# Nanobody substitutions against a nitrite reductase small subunit

A tyrosine stood out as the only helical residue in a site otherwise made of strands and loops. It belonged to the target, the small subunit of nitrite reductase (NADH) from Mycobacteriaceae, or possibly one domain of it.

Target sequence: MTLLNDVKTWTTACRYDFLIPNRGVGVLLPDGAQAALFRLDDGTVHAVGNIDPFSGAAVMSRGIVGDRGGRATVQSPIKKQAFALDDGTCLDDPDHSLPVYETRITPDGEVQLAS

Starting nanobody (VHH) sequence: QVQLVESGGGLVQAGGSLRLSCAVSGRTSEVFSVGWFRQAPGKEREFVATIIWIDDSTLYADSVKGRFTISRDTAKNMVFLQMNSLKIEDTALYYCAVARYFTTSLYRSPSGYDYWGQGTQVTVSS

Folding the sequences together gives this model.
Amino acid sequence: MTLLNDVKTWTTACRYDFLIPNRGVGVLLPDGAQAALFRLDDGTVHAVGNIDPFSGAAVMSRGIVGDRGGRATVQSPIKKQAFALDDGTCLDDPDHSLPVYETRITPDGEVQLAS
Amino acid sequence: QVQLVESGGGLVQAGGSLRLSCAVSGRTSEVFSVGWFRQAPGKEREFVATIIWIDDSTLYADSVKGRFTISRDTAKNMVFLQMNSLKIEDTALYYCAVARYFTTSLYRSPSGYDYWGQGTQVTVSS
């Protein structure tokens, strides 16, 4: 009998039109993890961990959205390091990364994160 | 269930223009985005453009940016692809497709789309 423990849990964070482009919001997931959720100018949404690994503070949702080499990034508001929104990689220090949460928008306009 | 019917394909000279239409019917409350894909013979189906139904945000493949424009008529549930400055490389069977969910990691992939039309042929001649 195959184990069925790979089921994703989708958590509704907010309505899509609540998100202001290039501004983040914090999301508390059911397992207690904090995510930082961003809507970009192109309409895509991205979710990464909210804990800045260099400061230990839950501040990435207040980070500065940017672009480096064609990749969308968020820069810590306290520390200078930038993280790619697509895979969480710290572009200034490859030994660090943020967790990345899969995102989707439902037909009725809700933004959801997988955990 | 959502049904999709493409129209507007045909033969056009390089440098010319063509407008594709996609009529969306059925359970249109399940539509979040409508995209266009194309498939040339012997190649994989590739992303062209998509429009997000809630706010009309548009996303394009790099190969068509500045030449193609996706748009829609909300009242008639129609989606359009205006194709300008056509190149021989644009020759393909063009499909419209509907996603019920817009998933950031999948919108450029056929696997992100739930319903497909049968396609309309675009042939660009020199």
């Amino acid at each position: 009998m195959t184990l069925l423990n790979d089921v994703k849990t989708w958590t509704t964070a907010c309505r899509y039109d609540f998100l202001i482009p290039n501004r983040g919001v914090g999301v508390l997931l059911p397992d207690g993890a904090q995510a930082a959720l961003f809507r970009l100018d192109d309409g895509t949404v991205h979710a990464v961990g909210n804990i800045d690994p260099f400061s230990g503070a839950a501040v990435m949702s207040r980070g500065i959205v940017g672009d480096r080499g064609g990749r969308a990034t968020v820069q810590s508001p306290i520390k200078k390091q930038a993280f790619a929104l697509d895979d969480g990689t710290c572009l200034d220090d490859p030994d660090h990364s943020l967790p990345v949460y899969e995102t989707r928008i439902t037909p009725d306009g809700e933004v959801q994160l997988a955990s | 269930q959502v049904q999709l019917v493409e129209s507007g394909g045909g033969l056009v000279q390089a440098g010319g223009s063509l407008r594709l239409s996609c009529a969306v019917s059925g359970r249109t409350s399940e539509v979040f985005s409508v995209g266009w894909f194309r498939q040339a013979p012997g190649k994989e189906r590739e992303f062209v453009a998509t429009i997000i139904w809630i706010d009309d945000s548009t996303l394009y493949a790099d190969s068509v940016k500045g030449r193609f424009t996706i748009s829609r008529d909300t009242a008639k549930n129609m989606v359009f692809l205006q194709m300008n400055s056509l190149k021989i490389e644009d020759t393909a069977l063009y499909y419209c497709a509907v996603a019920r969910y817009f998933t950031t990691s999948l919108y450029r992939s056929p696997s992100g789309y739930d319903y497909w039309g049968q396609g309309t042929q675009v042939t660009v001649s020199s």

All structures and outcomes here were predicted computationally, and none was tested by experiment. Numbering is sequential along each chain and follows no antibody scheme. Each step made one substitution in the running best binder.

## Step 1: L59F

Binder L59, in CDR2, lay against target D42 and T44. With phenylalanine there, the modelled interface deteriorated sharply, and leucine stayed. The binder could no longer be placed reliably, so its contacts were unknown. The rigid ring may have been too large for the space leucine filled.

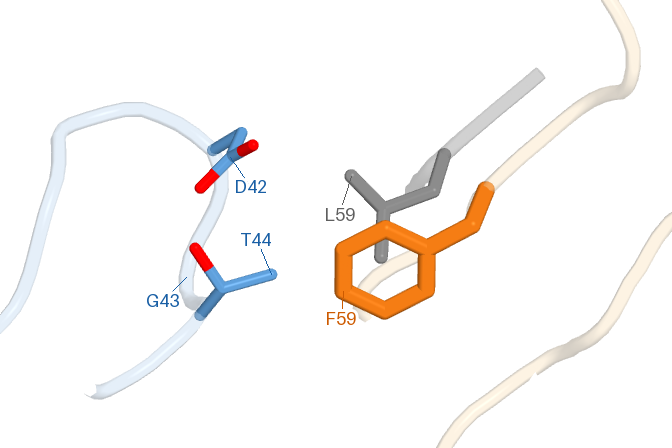
L59F beside target D42, G43 and T44, with the old side chain gray, the new one orange and target residues blue. Each close-up shows one of several predicted models, with close polar atoms joined by dashes; only those that persist from model to model count as bonds in the text.

## Step 2: T104S

In CDR3, binder T104 hydrogen-bonded to target T103 and to the backbone of target V45. The serine variant scored far below the running best and was dropped. No trustworthy binding arrangement emerged. Since serine keeps the hydroxyl, threonine's methyl group probably mattered, either by filling space or by orienting that hydroxyl.

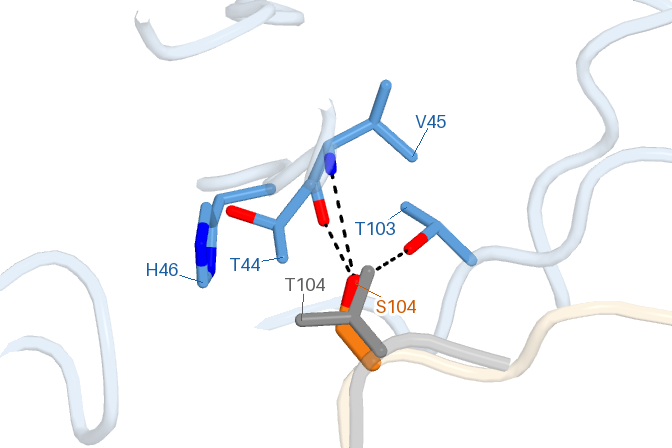
T104S among target T44, V45, H46 and T103.

## Step 3: S57N

Binder S57, in CDR2, only grazed target Y16, D42 and G43. Asparagine improved the modelled interface and was carried forward. It settled against target D42 and G43, while binder F32 lost its packing with target T106. The longer side chain may have closed a small gap in this version of the binder.

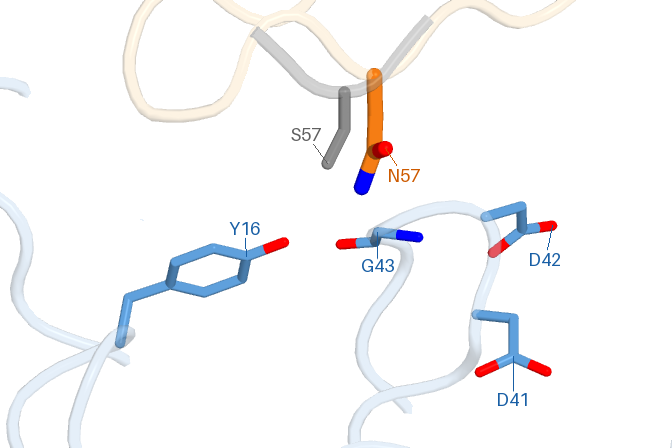
S57N near target Y16, D41, D42 and G43.

## Step 4: L106H

Binder L106, in CDR3, had no consistent contact with the target. Histidine was computed to be unfavorable, so leucine remained. The new ring brushed target E102, and binder T104 gained packing with target T44 but lost its hydrogen bond to target T103. The cost may therefore have been indirect, arising from a disturbance of the loop around binder T104.

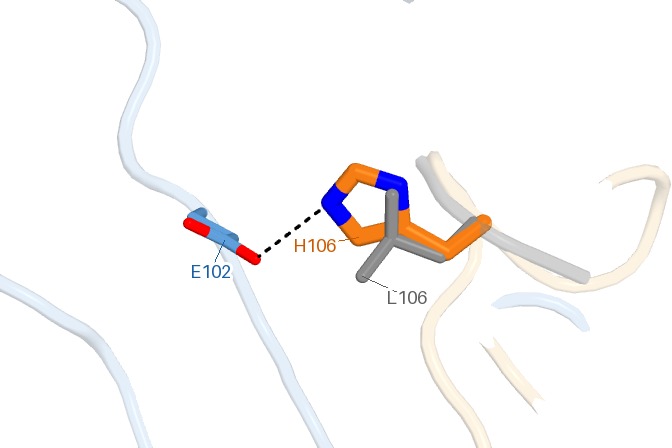
L106H and target E102.

## Step 5: I52M

Binder I52, in CDR2, rested on target G43. With methionine the modelled interaction got stronger, and I52M joined S57N in the running best. Methionine touched the same glycine, so the contacts did not explain the gain. Its flexible, unbranched chain may have fitted the target backbone more easily.

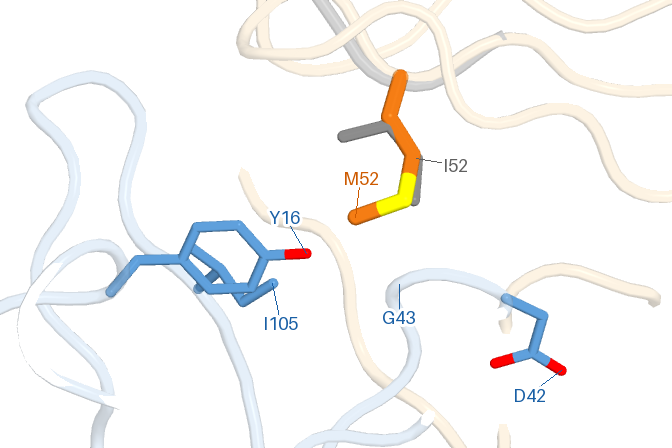
I52M with target Y16, D42, G43 and I105.

## Step 6: F32A

The ring of binder F32, in CDR1, leaned on target I105 and P107. Alanine scored above the running best and was kept. It only skimmed target I105, T106 and P107. Elsewhere, binder M52 reached target Y16, binder N57 exchanged its packing for a hydrogen bond to the target D42 backbone, and binder T103 stopped packing against target E102. Removing the ring plausibly let CDR2 seat better.

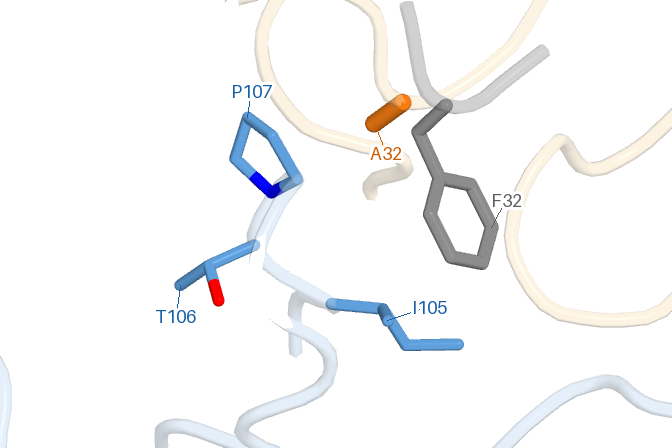
F32A opposite target I105, T106 and P107.

## Step 7: A32H

Binder A32 made only glancing contact with target I105, T106 and P107. The modelled interaction got weaker with histidine, and alanine stayed. Histidine packed against target I105 and P107, as phenylalanine had, and binder N57 gave up its hydrogen bond for its earlier packing. Both rings thus fared worse than alanine, suggesting that bulk here shifted the binder's seating.

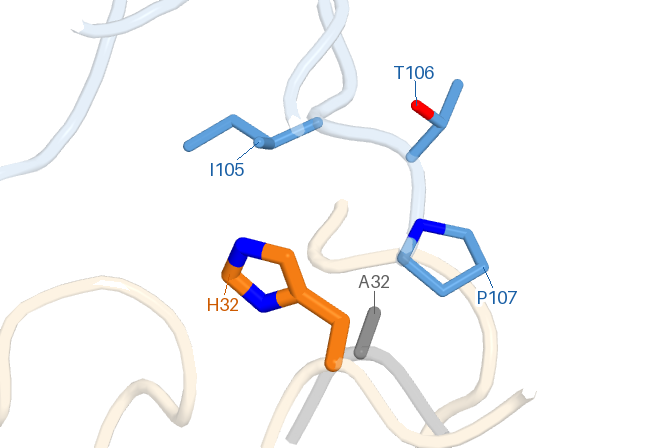
A32H facing target I105, T106 and P107.

## Step 8: D55Q

Binder D55, in CDR2, formed a salt bridge with target R39. Glutamine scored about level with the running best and was not adopted. It hydrogen-bonded to target R39 and lay against target Y16. Binder N57 moved its hydrogen bond from the target D42 backbone to target Y16 and packed against target D42 and G43. These contacts may have offset the lost charge pairing.

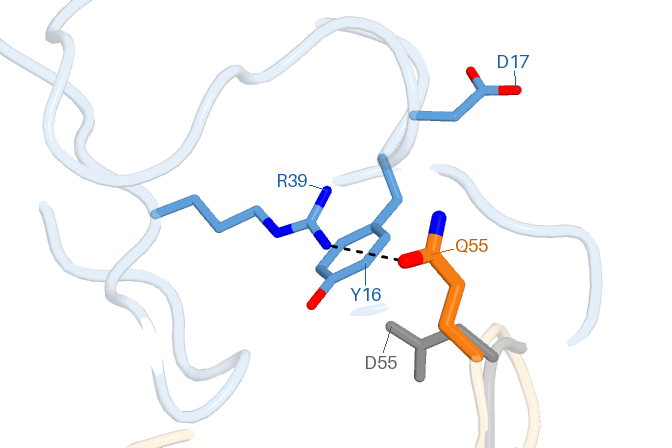
D55Q alongside target Y16, D17 and R39.

## Step 9: T103W

Binder T103, in CDR3, made faint contact with target T103 and R104. The modelled interface deteriorated with tryptophan, which was discarded. The indole lay against target W10, E102 and R104, and binder A32 gained packing with target P107. However, binder T104 lost its backbone-to-backbone hydrogen bond with target T103, while binder M52 and Y101 lost packing with target G43 and P107, respectively. Accommodating the large ring probably displaced more valuable interactions.

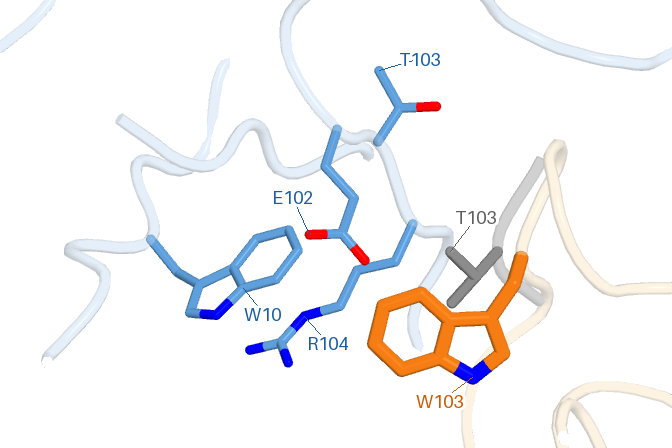
Binder T103W with target W10, E102, T103 and R104.

## Step 10: N57L

Binder N57 hydrogen-bonded to the backbone of target D42. Leucine left the modelled interaction essentially unchanged, so asparagine was retained. The leucine only brushed target Y16, D41, D42 and G43, while binder D55 gained packing with target Y16. The hydrogen bond seemed dispensable, or else was compensated by that packing.

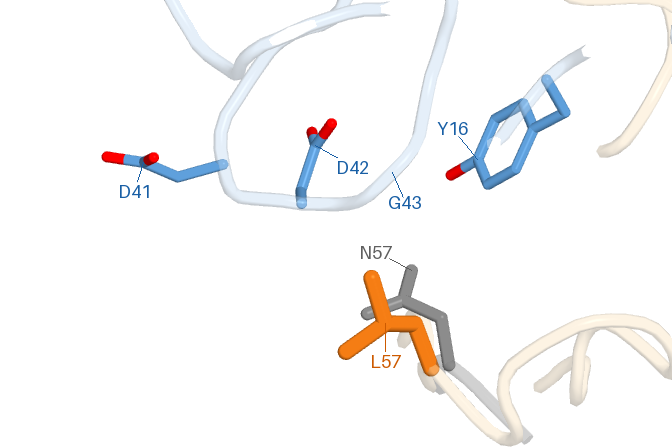
N57L beside target Y16, D41, D42 and G43.

## Step 11: Y101E

Binder Y101, in CDR3, spread across target R104, T106 and P107. Glutamate was computed to be roughly neutral and was not taken forward. It kept only the packing against target R104, with no salt bridge despite the opposite charges. Binder D55 gained contact with target Y16, and binder N57 traded its hydrogen bond for packing against target D42 and G43. The ring's wider coverage apparently added little.

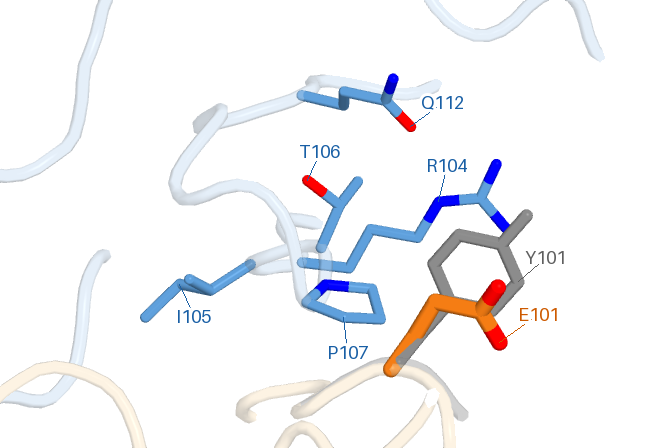
Y101E near target R104, T106, P107 and Q112.

## Step 12: F102V

Binder F102, in CDR3, packed against target T44 and I105, and its backbone hydrogen-bonded to that of target I105. Valine made no appreciable difference to the modelled interface, and phenylalanine stayed. The valine lost target T44 but preserved the packing and backbone bond with target I105. Binder M52 shifted from target G43 to I105, and binder A32 met target P107. Backbone pairing may have mattered more here than side-chain size.

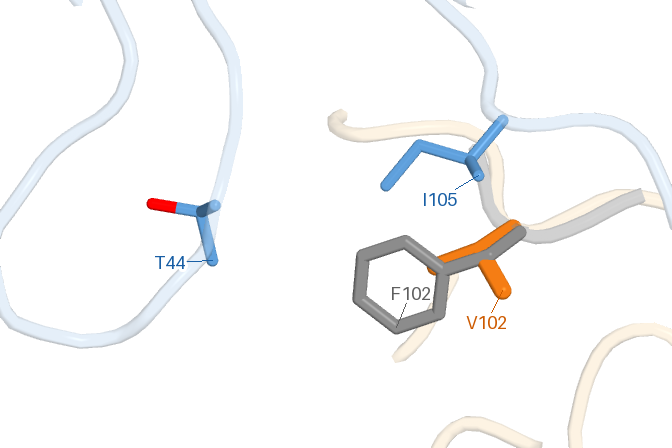
F102V with target T44 and I105.

## Step 13: Y101F

The ring of binder Y101 rested on target R104, T106 and P107. Phenylalanine scored on a par with the running best, which kept its tyrosine. The same packing persisted, implying that the hydroxyl contributed little.

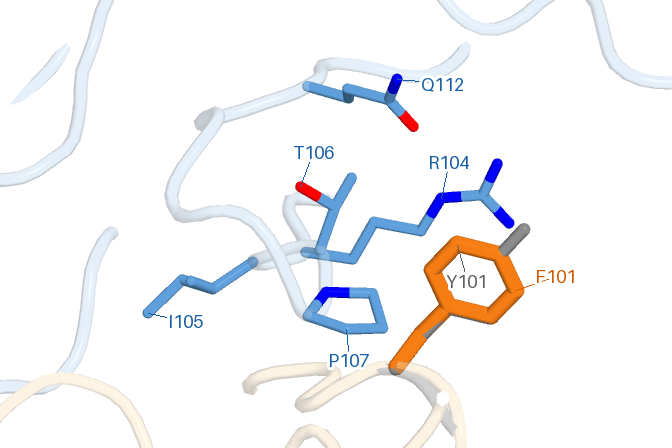
Y101F alongside target R104, T106, P107 and Q112.

## Step 14: N57S

This substitution returned binder N57, with its hydrogen bond to the target D42 backbone, to the starting serine. The modelled interaction held steady, and asparagine remained in the running best. Serine again only grazed target Y16, D42 and G43, while binder D55 packed against target Y16. Asparagine's earlier advantage had apparently faded once I52M and F32A were present.

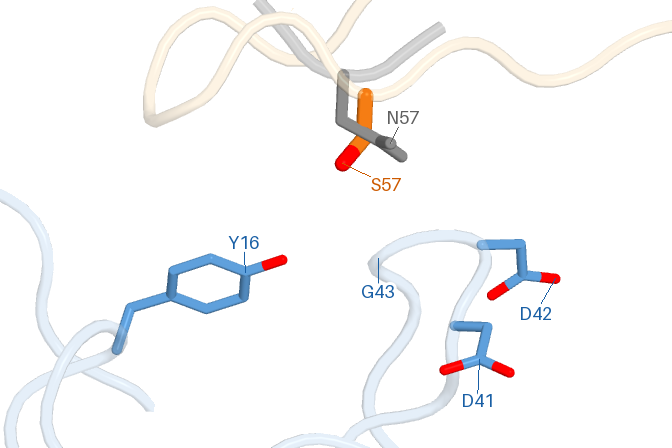
N57S next to target Y16, D41, D42 and G43.

## Step 15: Y101W

Binder Y101, lying over target R104, T106 and P107, was enlarged to tryptophan. The change was computed to be neither favorable nor unfavorable and was not kept. The indole contacted target R104 and T106 but lost P107. Every residue tried here packed against target R104, which may have been all this position needed.

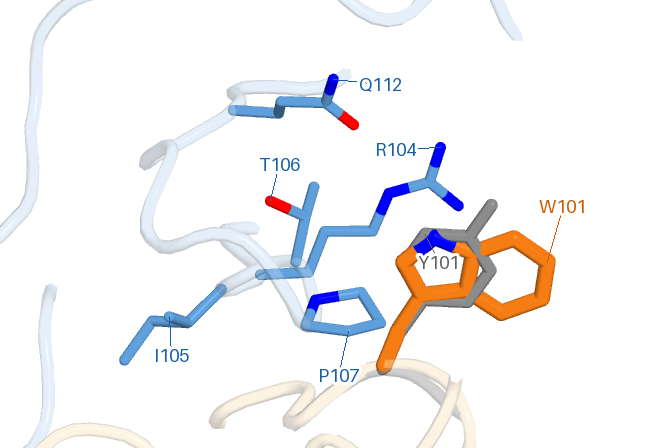
Y101W with target R104, T106, P107 and Q112.

## The design with F32A, I52M and S57N

The overall best design was the one reached in step 6. It scored far above the starting nanobody, and its interface was predicted with confidence.

Final sequence: QVQLVESGGGLVQAGGSLRLSCAVSGRTSEVASVGWFRQAPGKEREFVATIMWIDDNTLYADSVKGRFTISRDTAKNMVFLQMNSLKIEDTALYYCAVARYFTTSLYRSPSGYDYWGQGTQVTVSS

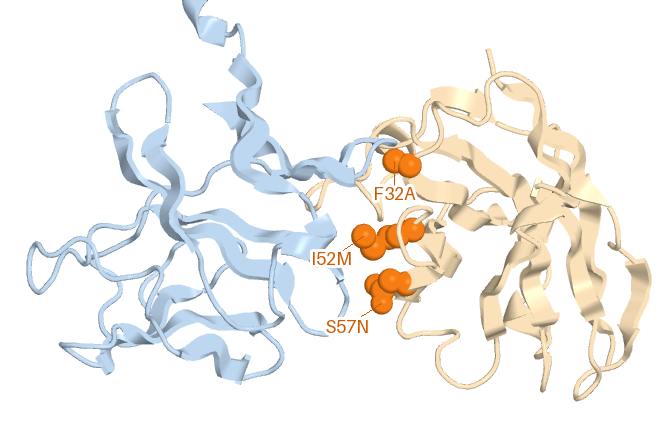
The whole final complex, with the target pale blue, the binder pale orange and the side chains changed by F32A, I52M and S57N as orange spheres.

## What the predictions favored against this target

The predictions favored a CDR3 that paired with the target strand, binder F102 bonding backbone to backbone with target I105, and binder T104 with target T103. Binder T104 also bonded to the target V45 backbone, and binder S105 to target E102. Binder position 104 called for threonine, since even serine was strongly disfavored. In contrast, binder position 102 accepted either hydrophobic residue tried, and 101 accepted aromatic residues or glutamate.

In CDR2, the predictions favored leucine at 59, against target D42 and T44, and flexible methionine at 52, against target Y16 and G43. Either aspartate or glutamine at binder position 55 served as a polar partner for target R39. Asparagine at binder position 57 helped early, but serine and leucine matched it later. In CDR1, a small alanine was preferred at 32.

The binder choices to avoid were phenylalanine at 59, serine at 104, rings at 32, tryptophan at 103 and histidine at 106. Extra packing from a bulky side chain was not predicted to pay when it came at the expense of the hydrogen bonds around binder T104.